Q: How does a helical minibinder hold on to a surface where nonpolar patches lie among charged side chains? The target is a pentapeptide repeat-containing protein from Pseudomonas.

Target sequence: MADEHATESKPILATGLRLNTGEEMNLHPALTTEQLDQLRDRWTTPAGRELVTRLIKIWQADSQGWREVAAEIPETDVEAADPGVLADLRGLAMTNVKLRGAMLPYADLSYASFHLCDMEEIRFQGSKLSEAVFCKCNLKRSDLLQVVADHSILDRCDMDDAVLIDADFRSSWIRGVHLPRAVMDEADLRDSRIEYVVLDDARMLNTQFPVGFDPTSGFGS

Starting binder: HIDKKLSKKELIEEKDKAEKIFDKLEKKFEKKPNEEGQKYFFKMLEPMSRFGMLLDKLNASDDEELKEMLKDPMLEEVNEMYDILEKLEKAL

Modelled complex:
């Protein structure tokens, strides 16, 4: 009878939605536009561009020391969730970069964006990819073991033979992604929006899919 | 841009229009990338994603009051798409 009015008094979700029902919108609290701009714009200053150039060179050479280079990026008012554990690459953006075989384990790539990048065999083990965007990227044979990629966007990516064991893709948007022969055991795709995916021969032991998605057909509802 | 209420069908039509514009601008951006274009290219994906998730919630609900409440945020996302597209076009 008396409906809880918690929704009208609840904090505004990061997306600006206010819910006055008992049903919670699973829209990840996003940073404000100003906060996102702080994370992204730091990479486009002259010093930031130089750091990106150095990082790419190290990753392409399969060299060590990129964590020390990443640490040179200026701090922002947006505190990192796991300082000292994850290297801060938040808001990094790249278009048309070759990162084949690069090793980026335990990086905070939240809000990072990649377009037309060649990331075949890239290693993201243990990295945070929350709200990251991958658009038209080659992620074949990539290692995404135990990544946290909630609220991410994977758009028109090739992920043939990728390893997604224990990966968290909750509330993500996955559109036009090829995942044949991917190993997705224990991956969490709840509340995600999945459209036009190829899952031929994928391994999906205990994989959690959003309501209404049929993994045997590769079509979302 | 749009400050009147729209039906579900009209909201989808506007989202589709915005996405068609985005497809054309994406091709232009890919031919000659630049930092300003990159900024707005990636920003465009955000309201597109949020619109889709709002639409899914609307389609899954039997609560007519909730359905009506979801339309205003969906319109806000459409208007944000158009704002970003305008900036993206200027950057290219």

A: It has to cover those patches while giving nearby polar groups partners to replace the water they lose. All structures and binding effects here come from computation, not measurement. Each candidate is built from and compared with the reference, the best design so far, initially the starting binder.

Q: What do E19K and L45V do to the binder?

A: E19, in helix 1, has no stable contact, while L45, in helix 2, grazes target V133, I153, D155 and W173. This candidate comes out far behind in the prediction. V45 rests against target I153, K19 sits near target R175, and binder G52 loses its backbone hydrogen bond to target R193. Charge repulsion and a smaller nonpolar side chain may both contribute.

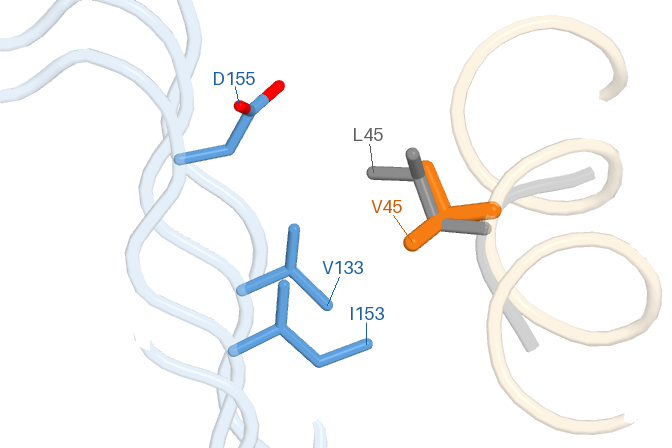
L45V beside target V133, I153 and D155, with the old side chain gray, the new one orange and target residues blue. Only one of the repeated predictions is pictured each time, with dashes for its possible hydrogen bonds; the text goes by what most predictions agree on, which may be fewer bonds.

Q: What about L54I and D56I, in helix 2?

A: L54 brushes target M25 and L27, and D56 forms a salt bridge with target R193. The result is expected to be a weaker binder. I54 has no lasting contact, and I56 touches that arginine without pairing its charge, a plausible cost. Binder G52 again loses its hydrogen bond.

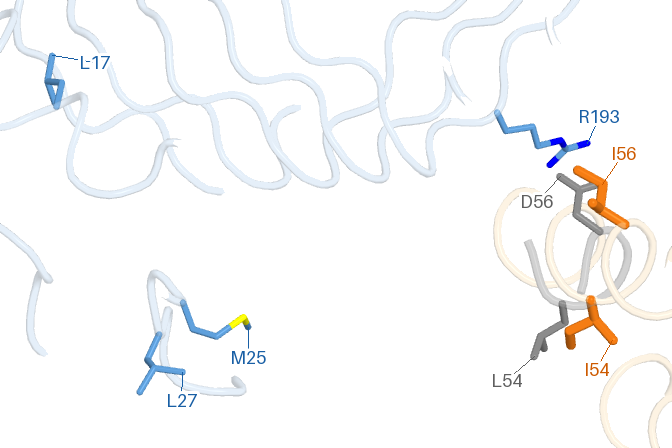
D56I and L54I with target L17, M25, L27 and R193.

Q: And I21E with L66E?

A: Neither I21, in helix 1, nor L66, in helix 3, steadily touches the target. The pair comes out ahead in the prediction and becomes the reference. E66 lies against target L19 and N20, hydrogen bonding to the latter's backbone, and binder R50 reaches target H28. E21 has no stable contact. The added contacts may explain the gain, though neither change is tested alone.

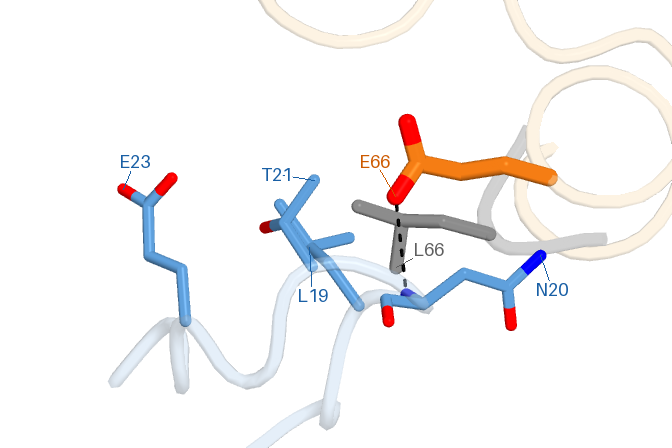
L66E with target L19, N20, T21 and E23.

Q: How do P47T and M53K fare?

A: Both lie in helix 2, where P47 has no regular partner and M53 touches target L27. This is expected to be a stronger binder, so both changes join the reference. K53 hydrogen bonds to the backbone of target S171. The binder shifts, bringing L45 onto target C135 and S49 onto target I153, while giving up links to target E23 and L27 and the G52 hydrogen bond. The new bond may help, as may removing a proline, which tends to distort helices.

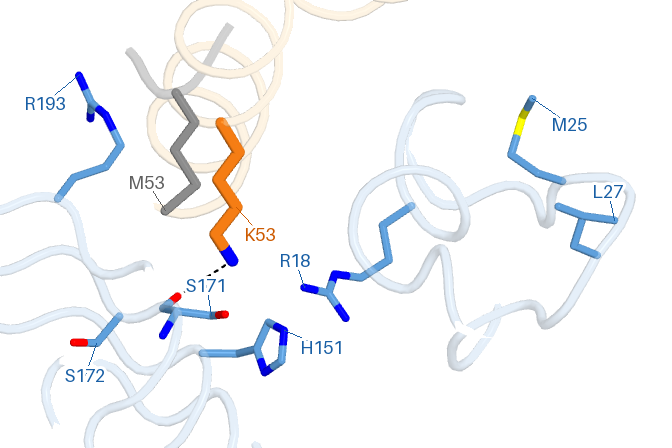
M53K with target residues including M25, L27, S171 and S172.

Q: What happens with K57G and D63E?

A: K57, in helix 2, now has no persistent contact, nor does D63, in a loop. The prediction is about level, and the reference stays. The binder shifts, but neither new residue engages the target, which may be why they matter little.

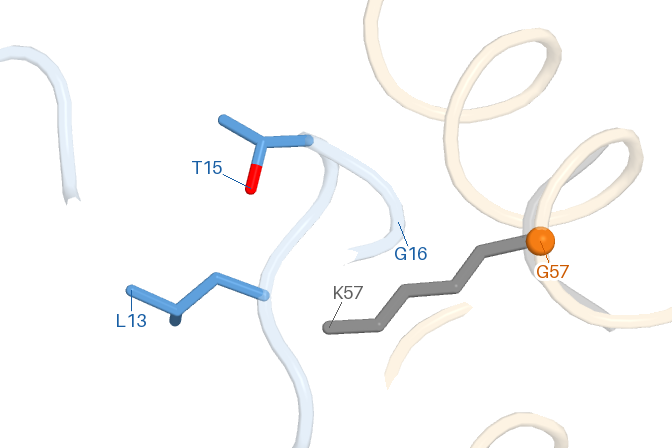
K57G with target L13, T15 and G16.

Q: And E35K with E46F, in helix 2?

A: E35 touches target T44 and forms a salt bridge with target R49, while E46 pairs with target R40. The candidate falls far behind in the prediction. K35 only grazes target A93, and F46 settles on target V133 and I153. The shifted binder gains contacts with target E23, M25 and L27, but its losses include K43's salt bridge to target D37 and Q38's bond to the backbone of target T95. The new packing probably cannot repay the broken charge pairs.

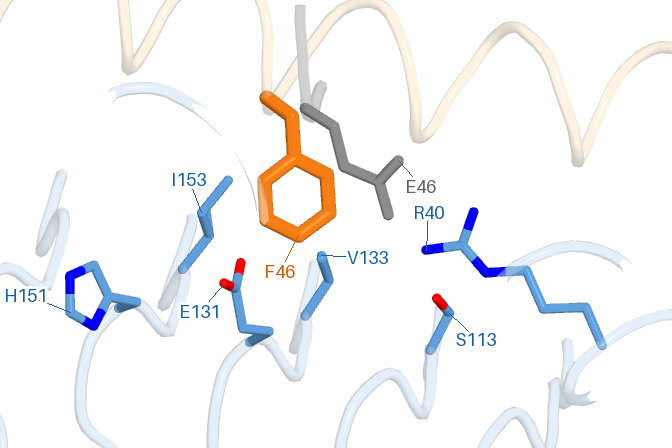
E46F with target residues including R40, V133 and I153.

Q: What of F41L and F42L?

A: These helix 2 rings lie on the target's strands, F41 against H115 and C135, and F42 against S113, F114, H115 and V133. Predicted binding is about the same, so the reference stands. L41 keeps target H115, L42 touches target R40, S113 and V133, and binder Q38 moves its backbone bond from target T95 to M94. Leucine seems to provide enough nonpolar cover.

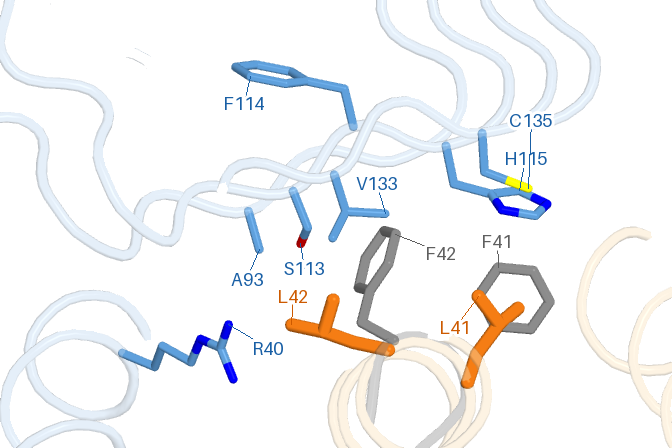
F42L and F41L with target residues including S113, H115, V133 and C135.

Q: How about E35R and E77K?

A: E35 pairs with target R49, whereas E77, in helix 3, has no stable contact. A weaker binder is expected. R35 still touches target T44 but puts positive charge beside target R49, and binder Q38 loses its bond to the backbone of target T95. K77 finds no partner, so repulsion at position 35 is the likelier cause.

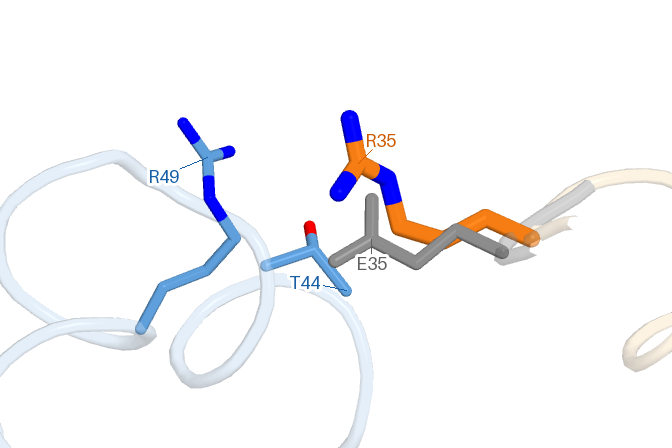
E35R with target T44 and R49.

Q: And D16N with E77Q?

A: Neither D16, in helix 1, nor E77 holds on to the target. The candidate roughly ties in the prediction and is not kept. The amides make no lasting contacts either, suggesting that these two charges are dispensable.

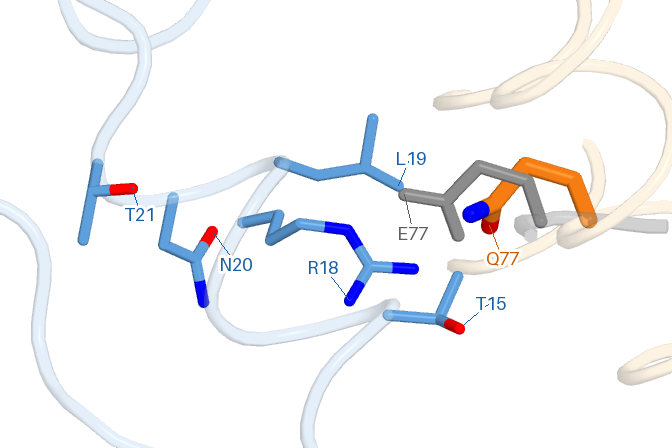
E77Q with target T15, R18, L19, N20 and T21.

Q: What if E46F is paired with D63E?

A: E46 has its salt bridge to target R40, and D63 has no partner. This comes out behind in the prediction. F46 meets target E131, V133 and I153, E63 stays free, and binder Q38 again loses its bond to the target backbone. Since D63E is tolerated alongside K57G, the missing salt bridge is the main suspect.

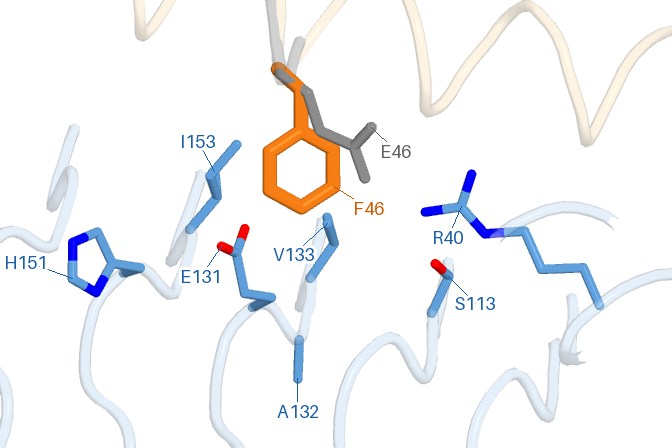
E46F with target residues including R40, E131, V133 and I153.

Q: What do E30Y and E35R do together?

A: E30, in helix 1, hydrogen bonds to target H115, touches target L116 and pairs with target K136. E35 pairs with target R49. The candidate is expected to be a much weaker binder. Y30 keeps the same neighbors but offers target K136 a hydrogen bond in place of a salt bridge, and R35 faces a like charge. Binder E26 also loses its bridge to that lysine. Disrupting two charged sites probably compounds the cost.

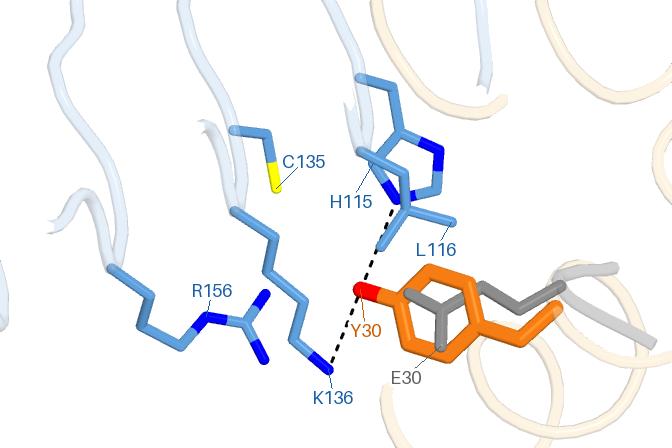
E30Y with target H115, L116, C135, K136 and R156.

Q: And L45I with E76Q?

A: L45 rests on target C135, while E76, in helix 3, has no regular contact. The prediction hardly moves, leaving the reference in place. I45 touches both C135 and I153 on the target, and Q76 remains unengaged. A nonpolar side chain of equal size apparently fits about as well.

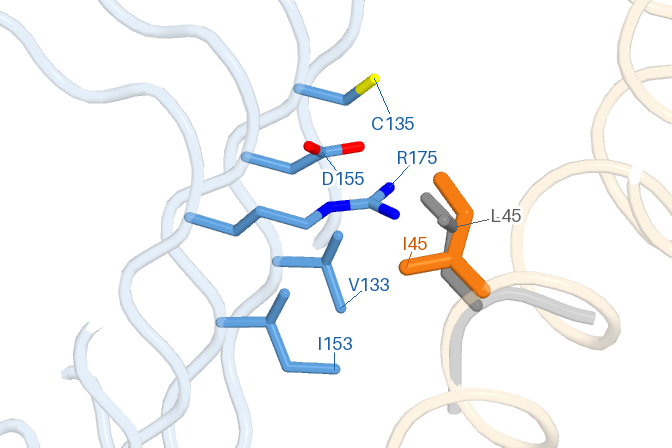
L45I with target V133, C135, I153, D155 and R175.

Q: What about Q38N and S49L, in helix 2?

A: Q38 touches target A93 and hydrogen bonds to both the backbone and side chain of target T95. S49 lies against target I153 and W173. The prediction puts this pair far behind. N38 keeps only the side-chain bond, and L49 has the same neighbors as the serine. Asparagine may be too short, though leucine's bulk could also hurt.

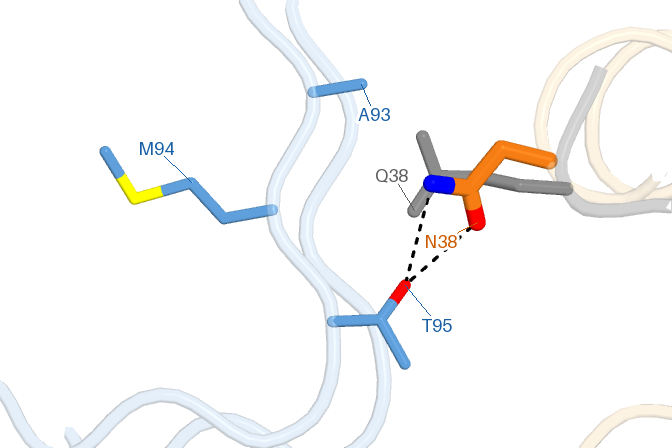
Q38N with target A93, M94 and T95.

Q: How do L45F and R50S compare?

A: L45 touches target C135, and R50, also in helix 2, has no steady partner in this reference. Binding is expected to be weaker. F45 spreads across target V133, C135, I153 and D155, while S50 makes no stable contact. A large ring beside the charged aspartate may fit poorly, but the contacts do not settle the cause.

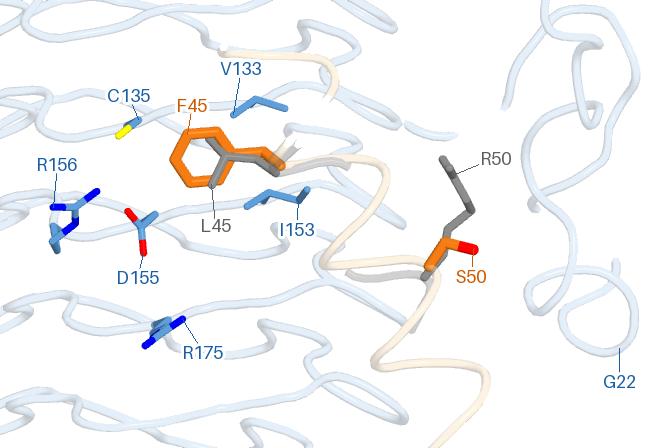
L45F and R50S with target residues including V133, C135, I153 and D155.

Q: And E26D with K39N?

A: E26, in helix 1, forms salt bridges with target K136 and R156, and K39, in helix 2, skims target D37. This candidate lands far behind in the prediction. D26 keeps both bridges and N39 has no lasting contact, but the binder shifts and its E30 lets go of target H115. Perhaps the shorter acid holds its partners only by pulling the helix out of place.

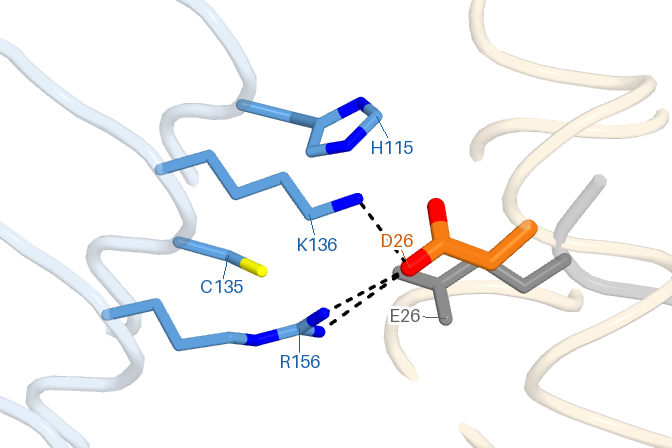
E26D with target H115, C135, K136 and R156.

Q: What happens with E26Q and L45V?

A: E26 bridges to target K136 and R156, and L45 contacts target C135. The pair comes out behind in the prediction. Q26 makes only a hydrogen bond to target R156, and V45 touches target I153 instead of the cysteine. Lost charge and shorter reach could each contribute.

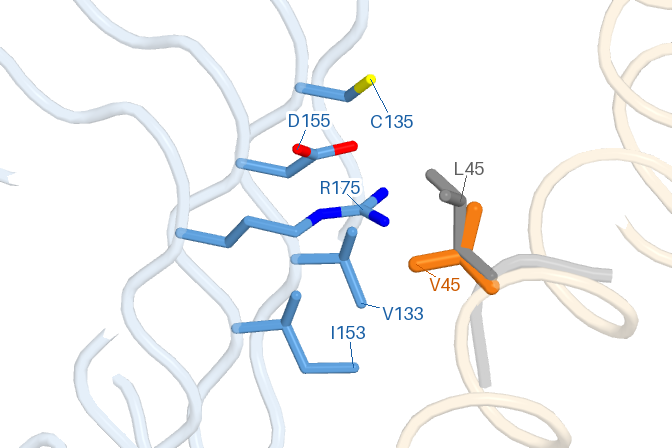
L45V with target V133, C135, I153, D155 and R175.

Q: Which design is best overall?

A: The one carrying I21E, P47T, M53K and L66E, which is expected to be a much stronger binder than the start and has a confidently modelled interface.

Final binder: HIDKKLSKKELIEEKDKAEKEFDKLEKKFEKKPNEEGQKYFFKMLETMSRFGKLLDKLNASDDEEEKEMLKDPMLEEVNEMYDILEKLEKAL

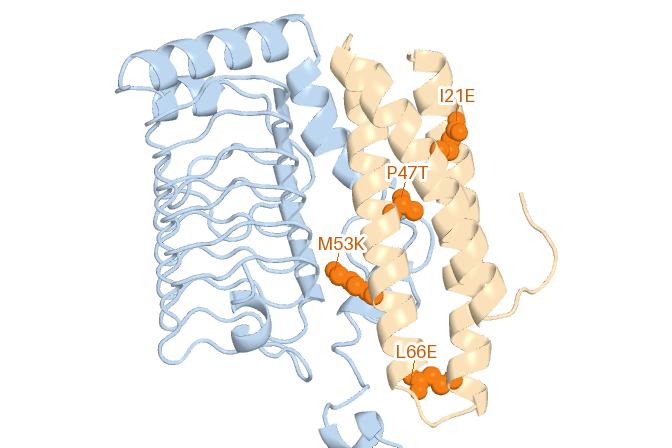
The final complex, with the target pale blue, the binder pale orange and side chains that differ from the start as orange spheres.

Q: What does this target want from a binder?

A: The predictions favor acids facing its positive charges: binder E26 and E30 at target K136, E26 also at target R156, E35 at target R49, E46 at target R40, and D56 at target R193. Binder K43 answers target D37, while Q38 and K53 have the reach to hydrogen bond to the target backbone. Against the strands, they favor nonpolar side chains, with phenylalanine or leucine at binder positions 41 and 42, leucine or isoleucine at 45, and M48 and the small S49 on target W173.

Because the changes come in pairs, lessons about single positions remain inferences. Still, the predictions argue against positive charge beside target arginines, trading salt bridges for nonpolar contact, shortening binder residues 26 or 38, and making residue 45 smaller or bulkier.